# Nanobody design against a galectin

The target was a galectin from Boreoeutheria.

Target sequence: MRKLVFALNLTCYPFSYGFVINLGQGTDKLNLHFNPRFSESTIACNSLDGSNWGQEQRADHLCFSPGSEVKFTVTFESDKFKVKLPDGHELTFPNRLGHSHLSYLSVRGGFNTTSFKLKE

Starting nanobody (VHH), numbered sequentially along the chain: QVQLQESGGGLVQAGGSLRLSCAASGNISRTSIMGWYRQAPGKEREFVASIIYNGRAYYADSVKGRFTISRDNAKNTVYLQMNSLKPEDTAVYYCAVVEPIGPHEPDERPYWGQGTQVTVSS

All structures and binding outcomes described here were predicted by computation, not measured.

## Trial 1: Ser50Gly and Pro106Ala

Ser50Gly in CDR2 and Pro106Ala in CDR3 left the modelled interface essentially unchanged. Glycine gave up most of the serine's packing on target Phe15, while alanine kept the proline's contacts with target Val20 and Arg108. Binder Glu105 lost its salt bridge to Arg108, and binder Glu108 its packing on target Tyr17, at no evident net cost. The starting design remained the current lead.

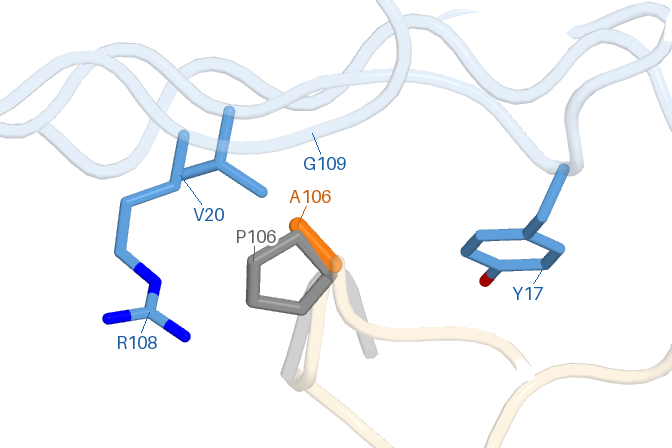
Pro106Ala near target Val20 and Arg108, with the old side chain gray, the new one orange and target residues blue. Here and below, any dashes link polar atoms that lie close in one sampled model; the description keeps to bonds found in a majority of the models.

## Trial 2: Pro100Ala

With Pro100Ala in CDR3, the modelled interface held steady. Alanine packed on target Tyr17 as proline had, suggesting that the ring was dispensable, although framework Phe47 lost contact with target Pro14. The mutation was not kept.

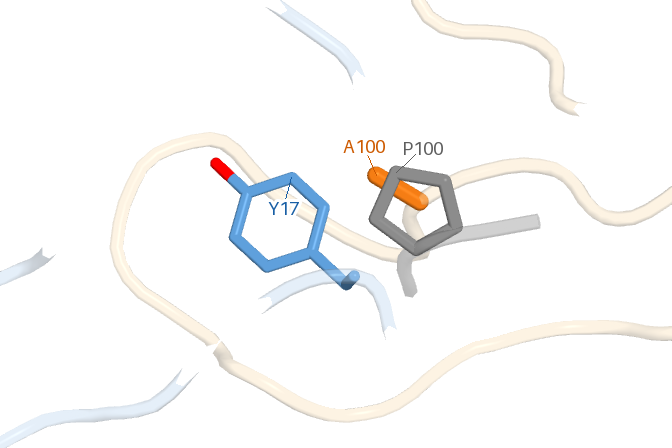
Pro100Ala beside target Tyr17.

## Trial 3: Ser50Lys, Arg56Glu and Ala96Gly

The modelled interface deteriorated with Ser50Lys and Arg56Glu in CDR2 and Ala96Gly in CDR3. Ser50 and Ala96 had packed on target Phe15, and Arg56 had grazed target Ser41 and Leu62. The variant could not be placed reliably, so the effects of the altered charges and the missing methyl group could not be separated.

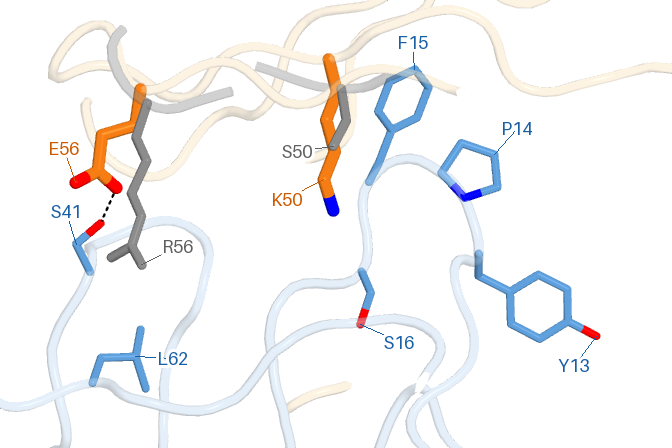
Ser50Lys and Arg56Glu, with target Phe15, Ser41 and Leu62.

## Trial 4: Arg56Thr

Arg56Thr in CDR2 made no appreciable difference to the modelled interface. Arginine had only brushed target Ser41 and Leu62, and threonine still brushed Ser41. The positive charge apparently contributed little in this design, and the current lead stood.

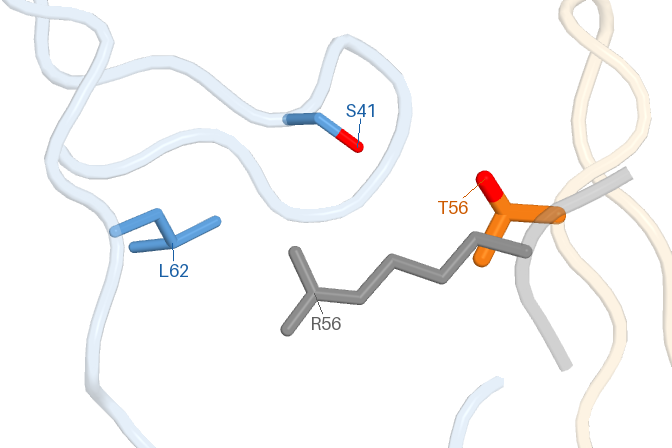
Arg56Thr near target Ser41 and Leu62.

## Trial 5: Ile33Tyr

Ile33Tyr in CDR1 caused the modelled interface to deteriorate. Isoleucine had rested against target Phe15 and Ser39, whereas tyrosine yielded no dependable binding position. Its larger, rigid ring may not have fitted between those loop residues.

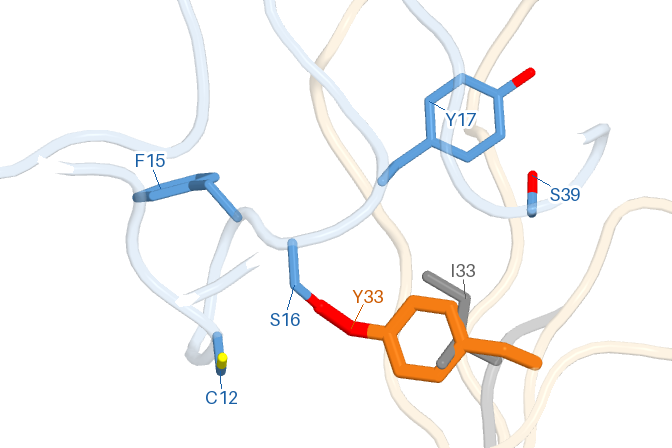
Ile33Tyr, with target Phe15 and Ser39.

## Trial 6: Arg30Lys and Ser50Arg

After Arg30Lys in CDR1 and Ser50Arg in CDR2, the modelled interface was much as before. Lys30 lost the arginine's faint contact with target Ser39. Arg50 still packed on target Phe15 and also reached Pro66, so this position could evidently hold a long, charged side chain. Neither mutation was retained.

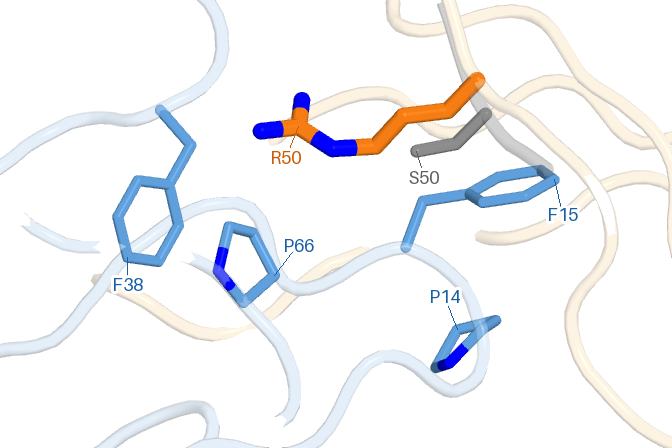
Ser50Arg near target Phe15 and Pro66.

## Trial 7: His104Tyr and Pro106Ala

His104Tyr and Pro106Ala, both in CDR3, improved the modelled interface. Histidine had packed on target Trp53. Tyrosine kept that contact, added packing on target His33 and hydrogen-bonded to target Asn46 and Glu56, as suits a longer aromatic side chain with a hydroxyl tip.

Ala106 stayed against target Val20 and Arg108, while binder Glu105 and Asp107 lost their salt bridges to Arg108. The new contacts suggest tyrosine as the source of the gain, though it was not tested alone. This variant became the current lead.

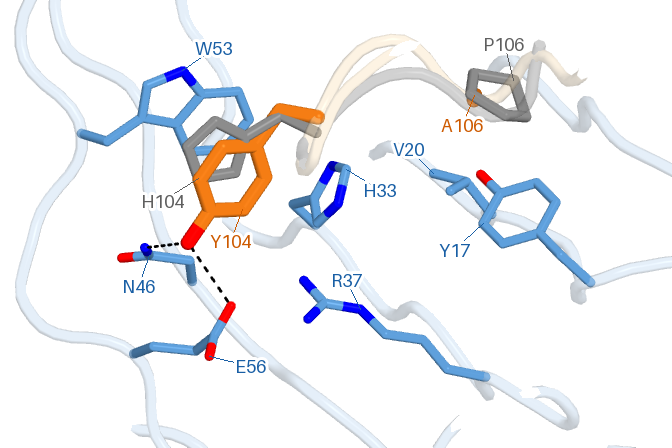
His104Tyr and Pro106Ala, with target Val20, His33, Asn46, Trp53 and Glu56.

## Trial 8: Val98Leu

The modelled interface improved with Val98Leu in CDR3. Valine had packed on target Phe15, and leucine covered both Phe15 and neighboring Ser16. The longer nonpolar side chain probably fitted this loop more closely, and it was carried into the current lead.

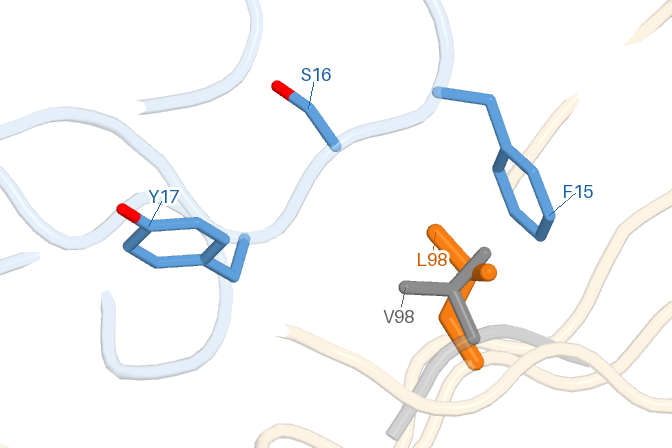
Val98Leu beside target Phe15, Ser16 and Tyr17.

## Trial 9: Gly35Ser, Tyr58Phe and Tyr104Gly

Combining Gly35Ser in CDR1, Tyr58Phe in CDR2 and Tyr104Gly in CDR3 made the modelled interface deteriorate sharply. No trustworthy complex emerged. Gly35 had lain just within reach of target Phe15, and Tyr58 had packed on target Ser65 and Pro66. Removing the Tyr104 side chain, with its aromatic packing and hydrogen bonds, was a plausible cause, but the other mutations may have contributed.

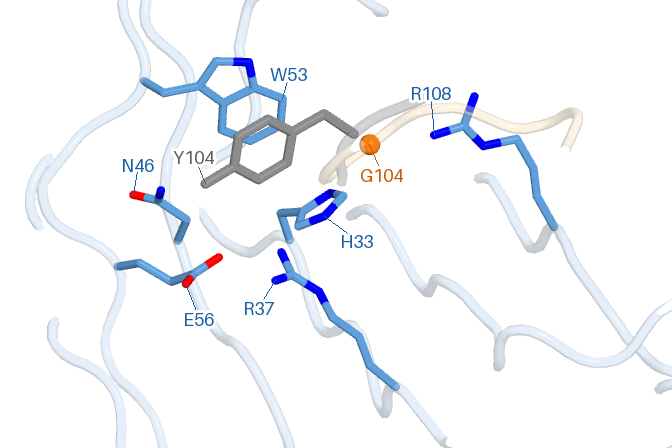
Tyr104Gly, with target His33, Asn46, Trp53 and Glu56.

## Trial 10: Tyr58Trp and Glu105Tyr

With Tyr58Trp in CDR2 and Glu105Tyr in CDR3, the modelled interface deteriorated. Trp58 added target Phe38 to the existing Ser65 and Pro66 contacts. Glu105 had only skimmed target Arg108, whereas Tyr105 packed on target Tyr17, Arg37 and Glu40, hydrogen-bonding to Glu40 and, through its own backbone, to Tyr17. However, binder Tyr104 lost its hydrogen bonds to target Asn46 and Glu56, which may have outweighed these additions.

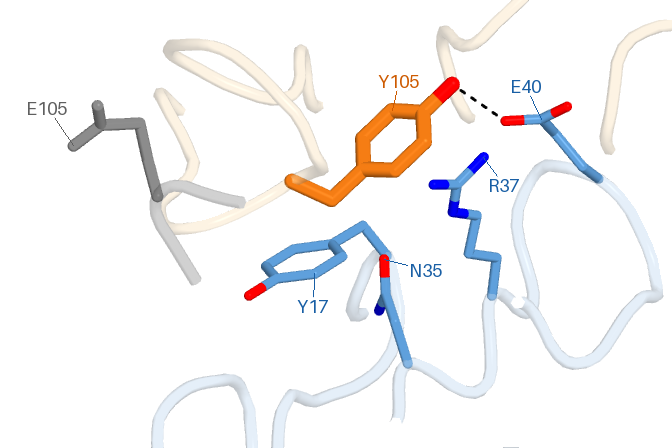
Glu105Tyr near target Tyr17, Arg37 and Glu40, with the old binder superimposed on the new pose.

## Trial 11: Thr31Ser and Tyr58Trp

Thr31Ser in CDR1 and Tyr58Trp in CDR2 neither helped nor harmed the modelled interface overall. Serine traded the threonine's packing on target Glu40 for glancing contacts with Ser39 and Glu40. Tryptophan lay on target Ser65 and Pro66 just as tyrosine had, suggesting that either ring could serve. The current lead stayed the same.

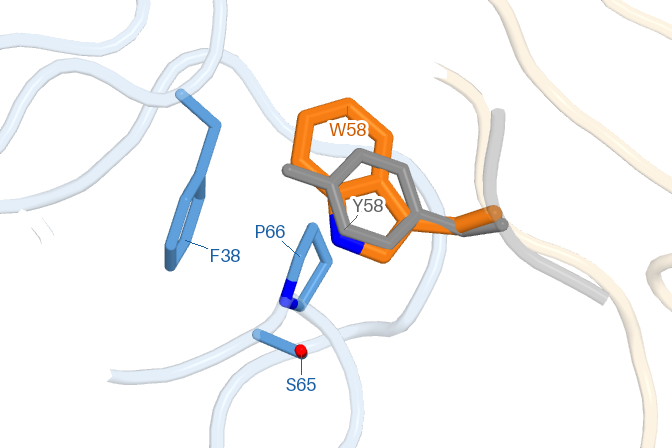
Tyr58Trp near target Phe38, Ser65 and Pro66.

## Trial 12: Gly35Gln

Under Gly35Gln in CDR1, the modelled interface deteriorated. Like glycine, glutamine scarcely met target Phe15, but the surrounding contacts shifted. Framework Tyr37 moved from target Phe15 to Tyr13, and framework Phe47 lost target Pro14. Binder Tyr58 exchanged target Ser65 for Phe15, and binder Glu108 gained packing on target Ser16. The added polar bulk may have disturbed the fit around Phe15.

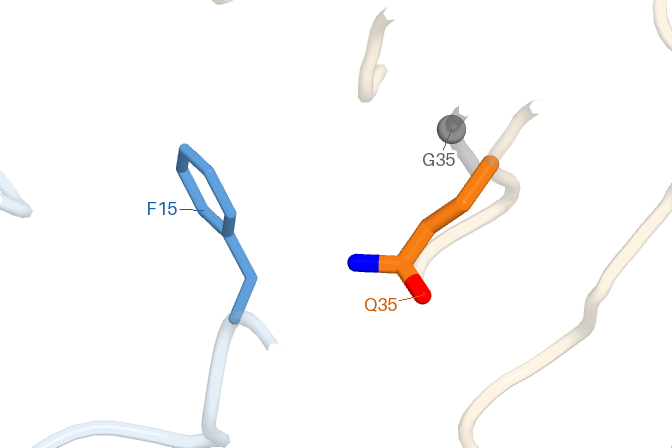
Gly35Gln beside target Phe15.

## Trial 13: Tyr58Trp, Ala96Val and Pro110Lys

The modelled interface improved greatly with Tyr58Trp in CDR2 and Ala96Val and Pro110Lys in CDR3. Trp58 kept target Pro66 but lost Ser65, and Val96 offered target Phe15 more nonpolar surface than alanine had. Pro110 had made no lasting contact, whereas Lys110 packed on Phe15 and hydrogen-bonded to its backbone. Binder Leu98 also reached target Tyr17.

Closer enclosure of Phe15 may explain the gain, although no mutation was isolated. All three entered the current lead.

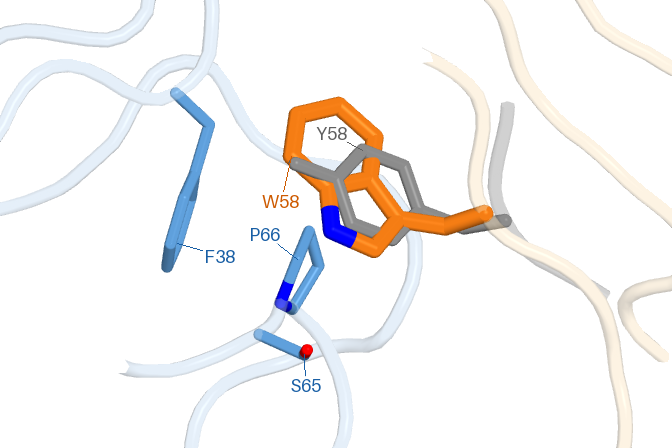
Tyr58Trp, with target Phe38, Ser65 and Pro66.

## Trial 14: Asn54Ser, Val96Thr and Pro100Met

Asn54Ser in CDR2, together with Val96Thr and Pro100Met in CDR3, led the modelled interface to deteriorate. Ser54 lost a marginal contact with target Ser41, and binder Ala106 no longer packed on target Arg108. Thr96 and Met100 kept their respective target partners, Phe15 and Tyr17. A hydroxyl beside Phe15 or a more flexible CDR3 could have been costly, but the contacts did not settle the cause.

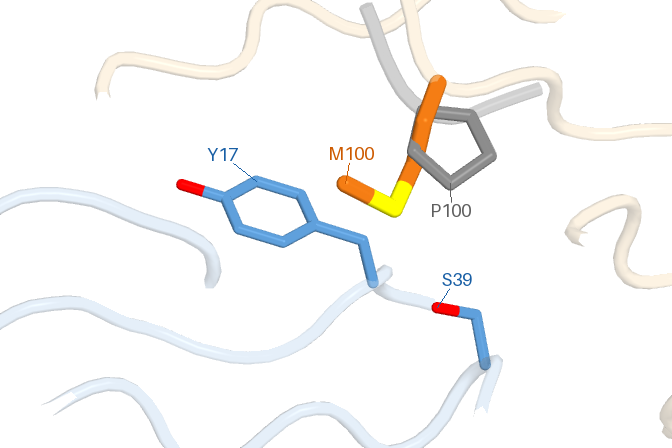
Pro100Met near target Tyr17 and Ser39.

## Trial 15: Thr31Ser, Ile33Val and Glu108Asp

The modelled interface deteriorated when Thr31Ser and Ile33Val in CDR1 were paired with Glu108Asp in CDR3. Ser31 again loosened the contact with target Glu40, while Val33 still packed on target Phe15 and Ser39. Binder Glu108 had packed on target Ser16 and Tyr17 and hydrogen-bonded to the Tyr17 backbone, but aspartate only grazed Tyr17. Its shorter reach was a likely factor, though not separately tested.

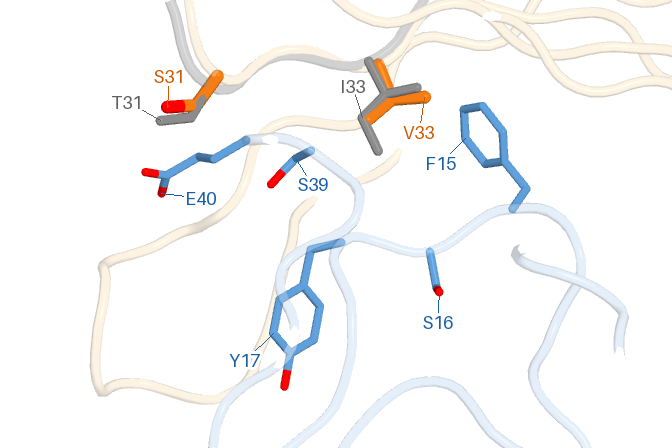
Ile33Val and Thr31Ser, with target Phe15, Ser39 and Glu40.

## Final design

The best design came from trial 13 and carried Tyr58Trp, Ala96Val, Val98Leu, His104Tyr, Pro106Ala and Pro110Lys. Its modelled interface was greatly improved over the start and was predicted with moderate confidence.

Final sequence: QVQLQESGGGLVQAGGSLRLSCAASGNISRTSIMGWYRQAPGKEREFVASIIYNGRAWYADSVKGRFTISRDNAKNTVYLQMNSLKPEDTAVYYCVVLEPIGPYEADERKYWGQGTQVTVSS

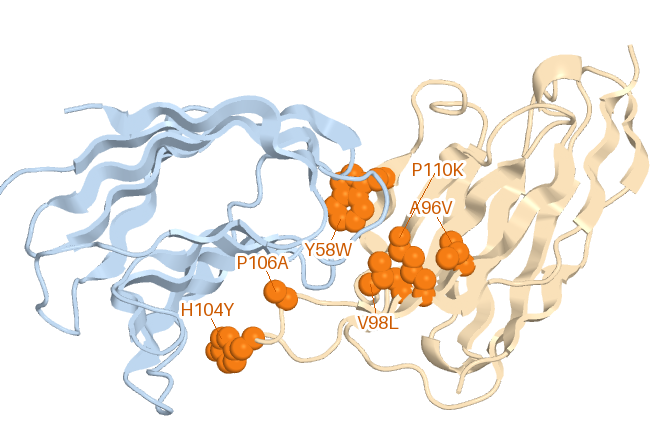
The final complex, with the target pale blue, the binder pale orange and side chains that differ from the start as orange spheres.

## What the target wants from a binder

The predictions favored a snug, largely nonpolar enclosure for target Phe15, built from binder Ile33, Tyr37, Phe47, Val96 and Leu98, with position 50 more tolerant. Binder Lys110 and Glu108 complemented it by hydrogen-bonding to the backbone of the same target loop.

They also favored tyrosine at binder position 104, with its ring against target His33 and Trp53 and hydrogen bonds to Asn46 and Glu56. Proline or alanine served at binder positions 100 and 106, and tyrosine or tryptophan at 58, over target Pro66. Salt bridges to target Arg108 appeared dispensable.

The predictions argued against tyrosine at binder position 33 and glutamine at 35. More tentatively, because these changes came in combinations, they disfavored shortening binder Glu108, making position 96 polar, and removing Tyr104 or trading its hydrogen bonds for contacts elsewhere.